Designing an antibody Fv against a flavobacterial ABM domain protein

A helical surface rich in glutamate, lysine and asparagine poses an awkward chemical problem. Its polar groups are already well served by water, so a binder that covers them must supply replacement partners while also fitting the few nonpolar side chains between them. The target here, an ABM domain-containing protein from Flavobacteriia, presented such a surface to an antibody Fv. All structures and binding changes described below were predicted by computation, not observed in experiments.

Target sequence: MFVRIVKMSFQPEKIEEFLNNFNSKKEFIRNSPGCRLLELYRDKTNPDIFFTYSYWDTEQDLENYRSSDLFKGVWAQTKALFNAKPLAWSVDKVDSLK

Starting Fv: VH: EVQLQQSGAEIVRSGASVKLSCAASGFTLGNYAAHWVKQRPEQGLEWIGWIFPAFGLTAYAPKFQGKATMTADTSSNTAYLQLSRLTSEDTAVYFCNGRSYLEGGGVLDYWGQGTTLTVSS VL: DVLMTQTPLSLPVSLGDQASISCRSSQSLLNSDGENYLEWYLQKPGQSPKLLIYKASNRFSGVPDRFSGSGSGTDFTLKISRVEAEDLGVYYCFQRLHTNRTFGGGTKLEIK

Here is the predicted structure of the unmutated complex.
């Protein structure tokens, strides 16, 4: 299991549309094979910046999702709303405290 | 059968506050952005802002910063507009508007019937 | 703020006439996705606004095909090919591209 982090920065006027698109797709994304968690974060300082934080069983599961019609549709809608190039990381959980 | 039902007409004294409501039926308001629009007597339309109830996120027109506060209660499927320090300039009809975006590029767009606010001196 | 200027302010017509309403914005409404974020609304007396056109040229569900929108950037037009009695009222353009959304001042379509 590893973590996928995506940083997105939106045109301020497009945040409403982004939220609508994410809200309509979030359960389908969460239910993708190998997905164990999906969270959306907003930067506390810059309200244009959002992050998704997701758990995936394997890198192949993430790649299967990223090759799916679901992802292609979600990404096509979402990237038109950016004001800067998105960044993404696939990371191992090194430590976790409750 | 989709409907946005707004609260009844209000007469309120200058300097007071008022809270207007917009209740959704036939759809889940949390899946929509709720917009508020002001129309003074015999004048055009003015956009106040939006709230996205599922996430509690808002945006306001600069003119309404500090005047208007938008909230929502997803459990009652209702959006609210609070107006503070009322003046005669706040006498208007206030509309709520539910907006959602479809995958194919289309939109969903629903309007409440409007609430008349009268500010008396 | 984006200023939206509608012309004419009043448009007297006879039933069956073609009507044309202009909206000019002080800033471009063309987004990087190639779409213009301009909408047209009709408000009848005592009623809430009703969406007619979104993204400059797309008819909203249930809107008759006698309504058509056109234009790009800063100049937009709403046309009604044959005016009917139910088309009378005030038409507003509305921009949704910029953070502070703004309406035009309105155009009253009325009988001569």
């Amino acid at each position: 299991m590893f973590v996928r982090i995506v940083k997105m920065s939106f045109q301020p006027e497009k945040i409403e549309e982004f939220l609508n698109n994410f809200n309509s797709k979030k359960e389908f994304i969460r239910n993708s094979p190998g997905c164990r968690l999906l969270e959306l974060y907003r930067d506390k300082t810059n309200p244009d910046i959002f992050f998704t934080y997701s758990y995936w069983d394997t890198e192949q599961d993430l790649e299967n999702y990223r090759s799916s019609d679901l992802f292609k549709g979600v990404w096509a809608q979402t990237k038109a709303l950016f004001n800067a190039k998105p960044l993404a990381w696939s990371v191992d959980k090194v430590d976790s405290l409750k | 059968e989709v409907q946005l039902q707004q609260s009844g007409a209000e007469i309120v004294r200058s300097g007071a506050s008022v809270k207007l409501s917009c209740a959704a039926s036939g759809f889940t308001l949390g899946n929509y952005a709720a917009h508020w629009v002001k129309q003074r007597p015999e004048q055009g339309l003015e956009w106040i802002g939006w709230i996205f109830p599922a996430f509690g996120l808002t945006a306001y027109a600069p003119k309404f910063q500090g005047k208007a506060t938008m909230t929502a209660d997803t459990s009652s499927n209702t959006a609210y507009l609070q107006l503070s320090r009322l003046t005669s300039e706040d006498t208007a009809v206030y509309f709520c508007n539910g907006r959602s975006y479809l995958e194919g590029g289309g939109v969903l767009d629903y309007w409440g019937q409007g609430t008349t606010l009268t500010v008396s001196s | 703020d984006v200023l939206m200027t509608q012309t004419p302010l009043s448009l007297p017509v006879s039933l069956g006439d073609q009507a044309s309403i202009s909206c000019r914005s002080s800033q471009s409404l063309l987004n990087s996705d190639g779409e213009n974020y301009l909408e047209w609304y009709l408000q009848k007396p005592g009623q809430s606004p009703k969406l007619l056109i979104y993204k400059a040229s797309n008819r909203f569900s249930g809107v008759p095909d006698r309504f058509s929108g056109s234009g790009s950037g800063t100049d937009f037009t709403l046309k009604i090919s044959r005016v009917e009695a139910e088309d009378l009222g005030v038409y507003y353009c509305f921009q949704r591209l910029h953070t502070n959304r703004t309406f035009g001042g309105g155009t009253k379509l009325e009988i001569k």

Residues are numbered sequentially along each chain, without an antibody numbering scheme. Binder residues carry the label VH or VL, and unlabelled residues belong to the target.

In the starting model, Glu16 was met by VH His35, VL Arg96 and VL Arg101. VH Trp50, Phe52, Phe55 and Leu57, all from CDR-H2, gathered around the target's Leu19, while CDR-H1 and CDR-H3 formed hydrogen bonds to Asn20. Each mutant was made from, and compared with, the best design so far, called the baseline.

Mutant 1. After VH L102Y and VH E103Y in CDR-H3, predicted binding was far worse than that of the baseline. VH Leu102 had made no lasting contact, but VH Glu103 had formed a salt bridge with Lys25. The mutant could not be placed reliably on the target, so its contacts were unknown. Loss of the charge pair or crowding by two adjacent rings may have been responsible. Neither substitution was kept.

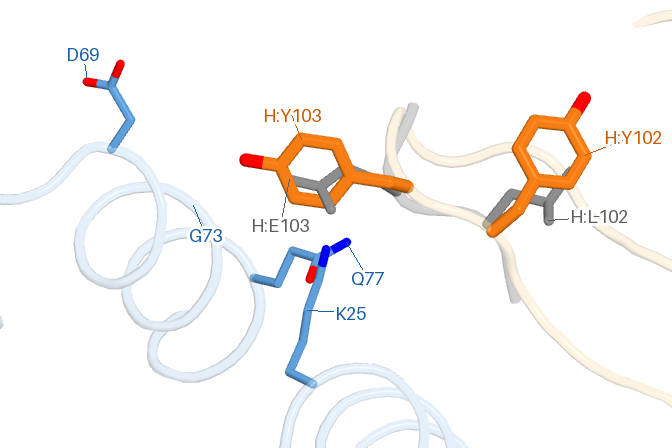
VH L102Y and VH E103Y laid onto the earlier pose near Lys25 and Gln77, with old side chains in gray, new ones in orange and target residues in blue. Each close-up shows one of several predicted models, with close polar atoms joined by dashes; the text follows the consensus of the predictions, so the two can differ.

Mutant 2. With VH F55R in CDR-H2 and VL N31D in CDR-L1, modelled binding moved sharply downward, and the baseline stood. VH Phe55 had rested against Leu19 and Asn23, whereas VL Asn31 had only grazed Gln11 and Lys14. No dependable complex emerged. A charged arginine was plausibly a poor cover for a leucine, although the new aspartate could also have contributed.

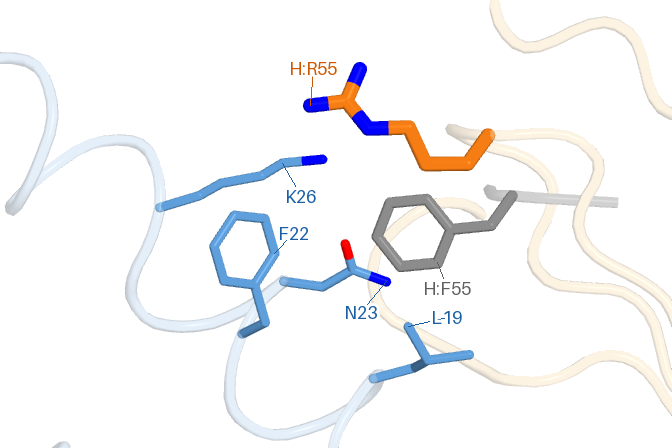
VH F55R beside the target's Leu19, Phe22, Asn23 and Lys26.

Mutant 3. VH A54Q in CDR-H2 and VL N31T left the Fv about as good a binder in the prediction, and they were not adopted. The longer glutamine lay against Asn23, which alanine had scarcely reached. The threonine retained a faint contact with Gln11 but none with Lys14, and elsewhere VH His35 ceased to pack against Glu16. Small gains and losses may have cancelled.

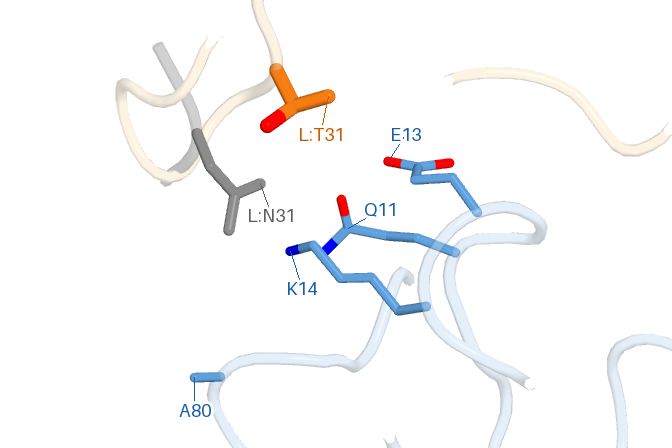
VL N31T with the target's Gln11, Glu13, Lys14 and Ala80.

Mutant 4. Computed binding after VH F55S and VH S100T was much poorer than the baseline's, and both were discarded. The model gave no trustworthy arrangement of the partners. Serine was probably too small and polar to replace the ring over Leu19 and Asn23. In CDR-H3, VH Ser100 had hydrogen-bonded to Asn20; threonine preserved the hydroxyl but added a methyl branch, whose effect could not be separated.

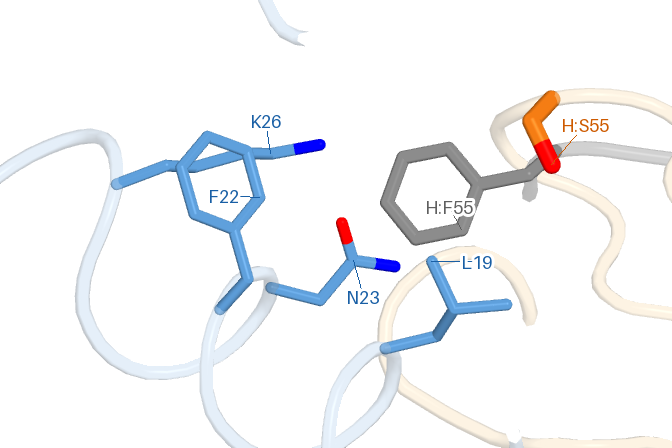
VH F55S near the target's Leu19, Phe22, Asn23 and Lys26.

Mutant 5. According to the model, VH L57V with VH E103P moved binding far below the baseline, which was retained. VH Leu57 had touched both Leu19 on the helix and Phe50 on a strand, and VH Glu103 had paired with Lys25. The mutant's position was uncertain. Valine may have lacked the reach of leucine, while proline removed a charge and would have constrained the CDR-H3 backbone.

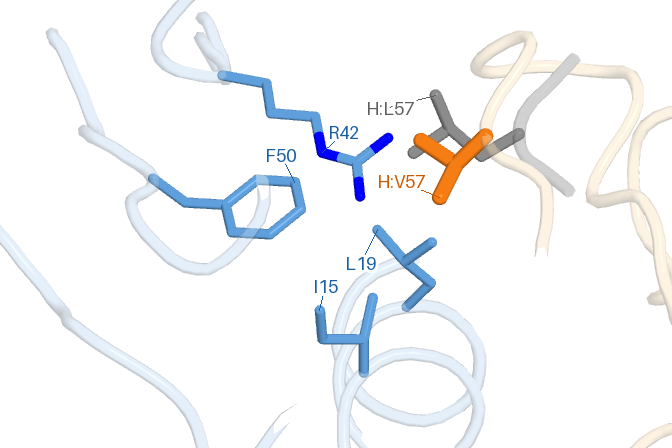
VH L57V with the target's Ile15, Leu19, Arg42 and Phe50.

Mutant 6. VH F55L alone left the Fv a far weaker predicted binder and was rejected. No credible binding geometry remained to show whether leucine could reach Leu19 and Asn23. This single substitution isolated the position and showed that hydrophobic character was insufficient there. The broad, flat face of phenylalanine probably fitted the helix in a way that a branched aliphatic group could not.

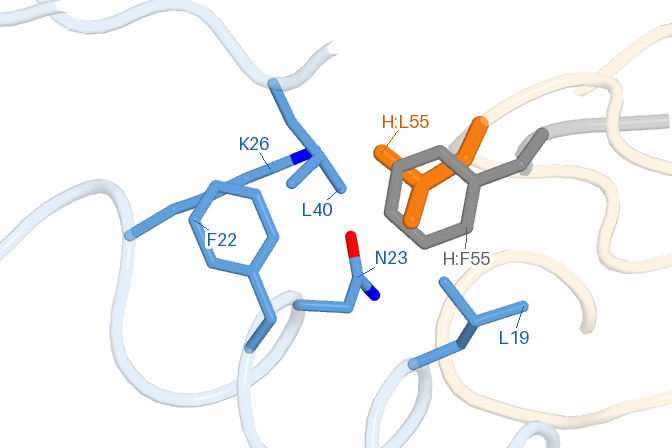
VH F55L among the target's Leu19, Phe22, Asn23, Lys26 and Leu40.

Mutant 7. When VH F55L was combined with VL S32L in CDR-L1, expected binding was again far worse than the baseline's. VL Ser32 had merely brushed Gln11, and the model could not establish where either new leucine lay. Loss of the ring over Leu19 was enough to account for the result, so little was learned about the VL position. The pair was dropped.

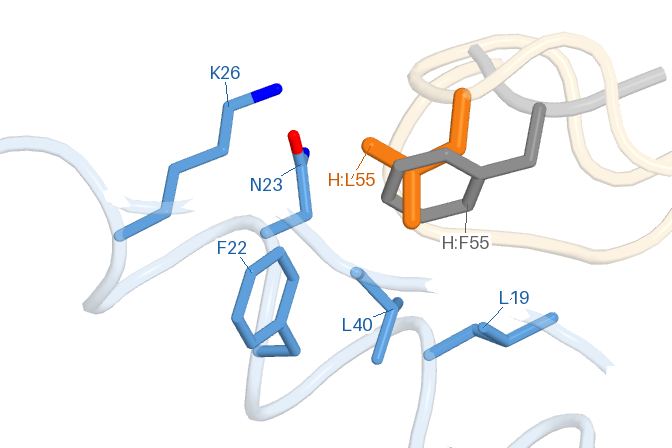
VH F55L in the double mutant, shown with the target's Leu19, Phe22 and Asn23.

Mutant 8. After VL R101Y in CDR-L3, computed binding fell steeply, and the arginine was kept. It had formed a salt bridge with Glu16 and a hydrogen bond to the backbone of Glu13; with tyrosine, no reliable complex was found. A neutral phenol can donate a hydrogen bond but cannot balance a carboxylate, which suggested that Glu16 needed a positive partner here.

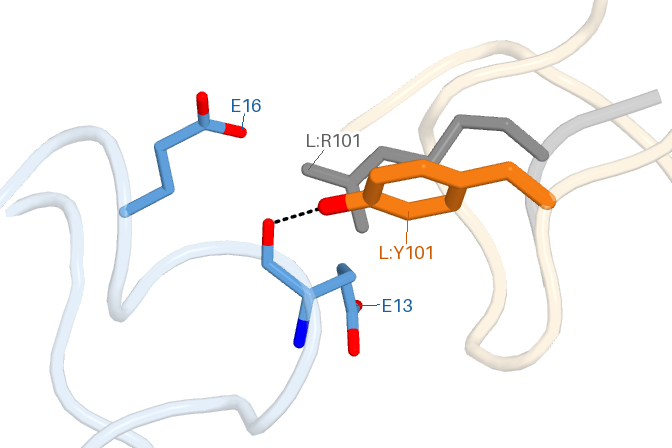
VL R101Y beside the target's Glu13 and Glu16.

Mutant 9. VL L30V and VL D33N, both in CDR-L1, made the Fv a much stronger binder in the model, and this mutant became the baseline. Neither original residue had held a steady contact. The valine still made none, and the asparagine only skimmed Gln11, Lys14 and Ala80. The larger changes lay elsewhere: hydrogen bonds formed from VL Asn31 to Glu13, VL Ser32 to Gln11, and VH Glu103 to Gln77. Meanwhile VL Arg96 lost its salt bridge to Glu16, VH His35 its packing on that residue, and VH Leu57 its contact with Phe50. Removing a negative charge may have let the loop settle nearer Glu13, but neither substitution was tested alone.

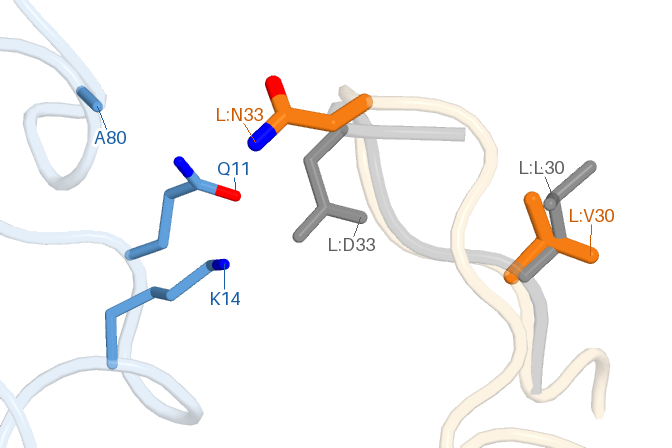
VL L30V and VL D33N near the target's Gln11, Lys14 and Ala80, with the old binder laid onto the new pose.

Mutant 10. With VH N31A in CDR-H1 and VL R101V, predicted binding was far worse than that of the new baseline, and neither was retained. VH Asn31 had hydrogen-bonded to Asn23 and, through its backbone, to Asn20, while VL Arg101 had paired with Glu16. The mutant had no well-defined placement. Two polar side chains had become nonpolar, and either loss could have left a target group without its partner.

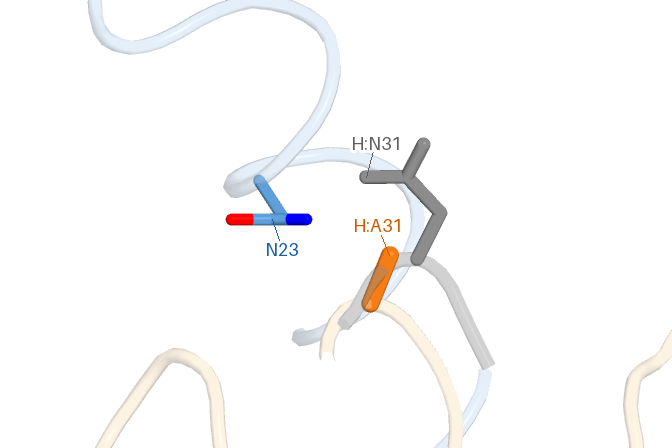
VH N31A next to the target's Asn23.

Mutant 11. VL N31Y sent modelled binding sharply downward and was set aside. The asparagine had lain against Glu13 and hydrogen-bonded to it, but the tyrosine's contacts could not be assigned with confidence. Its ring was probably too large for the space. Threonine had been tolerated in mutant 3, although it was much smaller and was tested before this hydrogen bond had formed.

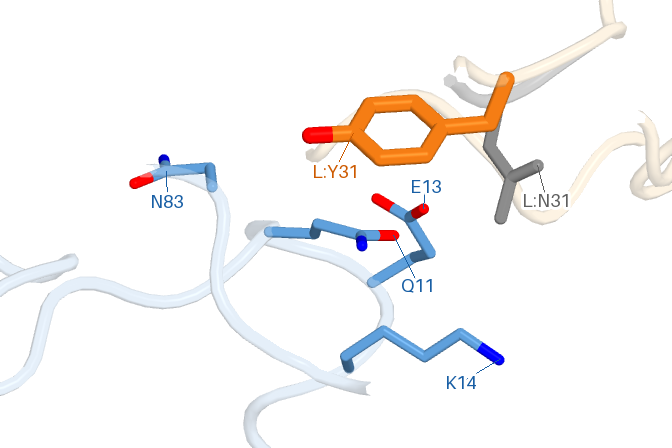
VL N31Y with the target's Gln11, Glu13, Lys14 and Asn83.

Mutant 12. VH S100H and VH E103S left a binder predicted to be much weaker, so the baseline was unchanged. Histidine made only glancing contact with Asn20, where serine had formed a hydrogen bond. The new VH Ser103 had no stable contact, whereas glutamate had bonded to Gln77. Both replacements were polar, so the likely fault lay in length and geometry, though their shares were unresolved.

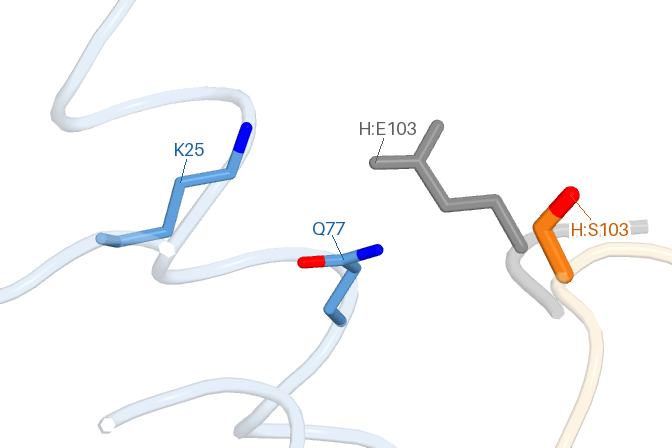
VH E103S with the target's Lys25 and Gln77.

Mutant 13. Computed binding after VH H35Y in CDR-H1 was worse than the baseline's, and histidine stayed. Tyrosine preserved the hydrogen bond to Glu16 and added packing against it, and VL Arg96 regained its salt bridge to the same residue. These contacts did not explain the decline. The larger ring may have imposed strain that they did not reveal.

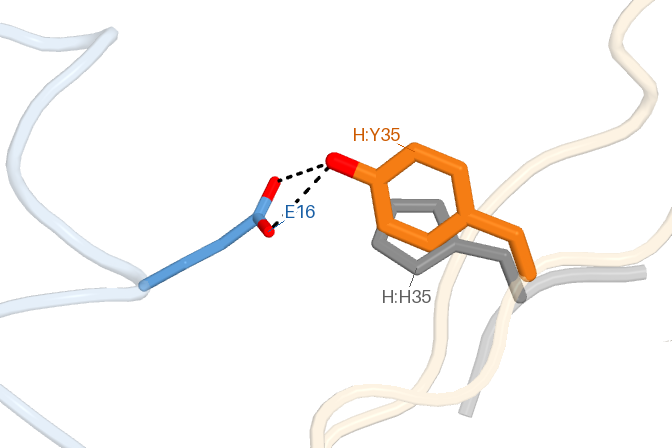
VH H35Y beside the target's Glu16.

Mutant 14. With VL S32K, binding moved upward in the model, and the substitution entered the baseline. Serine had hydrogen-bonded to Gln11. Lysine instead lay along Gln11 and Asn83 and bonded to the backbone of Asn83, while VL Asn33 took over as a hydrogen-bond partner for Gln11. The long side chain apparently spanned two target loops, offering methylene groups for packing and a terminal donor.

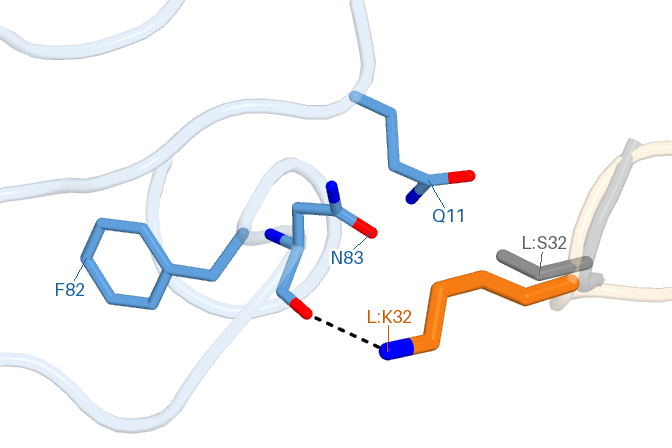
VL S32K with the target's Gln11, Phe82 and Asn83.

Mutant 15. VH L29D in CDR-H1 and VL Y37W in CDR-L1 made the Fv a stronger predicted binder, and both were kept. VL Tyr37 had packed against Glu13 and hydrogen-bonded to Lys14; tryptophan gave up that bond but lay against both residues. VH Asp29 lightly touched Asn23, where leucine had made no persistent contact, and nearby VH Asn31 gained packing and hydrogen bonds with Asn20. The broader indole, an adjustment of CDR-H1, or both could have supplied the gain.

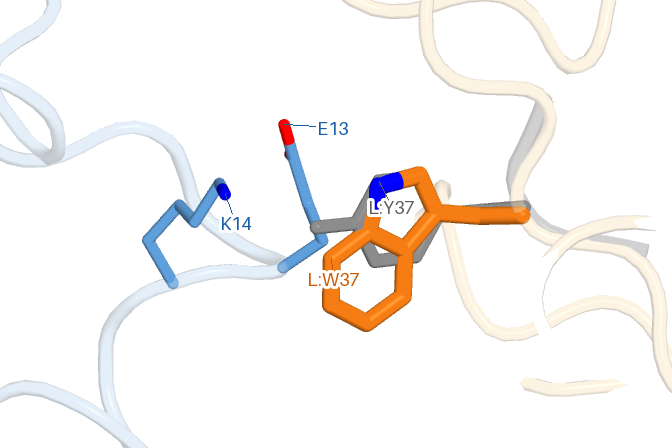
VL Y37W beside the target's Glu13 and Lys14.

Mutant 15 was the best design overall. It carried VH L29D together with VL L30V, S32K, D33N and Y37W. Its interface was modelled with confidence, and its predicted binding was far better than that of the starting Fv.

Final Fv: VH: EVQLQQSGAEIVRSGASVKLSCAASGFTDGNYAAHWVKQRPEQGLEWIGWIFPAFGLTAYAPKFQGKATMTADTSSNTAYLQLSRLTSEDTAVYFCNGRSYLEGGGVLDYWGQGTTLTVSS VL: DVLMTQTPLSLPVSLGDQASISCRSSQSLVNKNGENWLEWYLQKPGQSPKLLIYKASNRFSGVPDRFSGSGSGTDFTLKISRVEAEDLGVYYCFQRLHTNRTFGGGTKLEIK

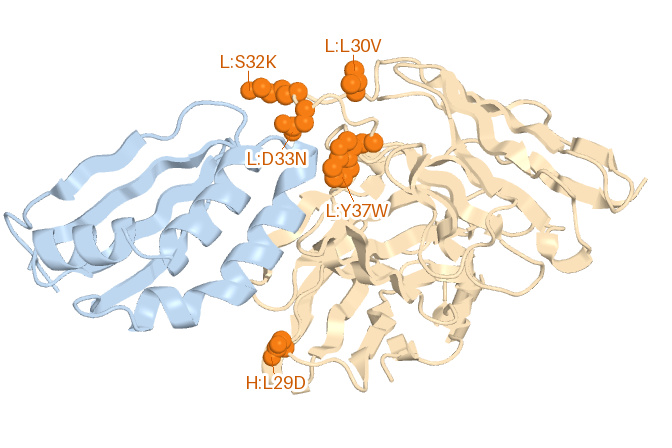
The whole final complex, with the target in pale blue, the binder in pale orange and side chains that differ from the start as orange spheres.

Taken together, the predictions favored a nonpolar cover for Leu19, surrounded by closely matched polar partners. VH Trp50, Phe52, Phe55 and Leu57 supplied the cover, and even leucine could not stand in for VH Phe55. Glu16 was best served by a positive charge at VL Arg101 and the compact VH His35. Asn20 and Asn23 were engaged by the amide-bearing VH Asn31, and Lys25 and Gln77 by the long, acidic VH Glu103, although these two positions and the small VH Ser100 were changed only in double mutants.

Every improved mutant included a change in CDR-L1. There the predictions favored a small hydrogen-bonding residue at VL 31, lysine at VL 32 and, on the evidence of paired substitutions, a neutral amide at VL 33 and tryptophan at VL 37. They disfavored removing the ring at VH 55, removing the charge at VL 101, and placing a bulky tyrosine at VH 35 or VL 31.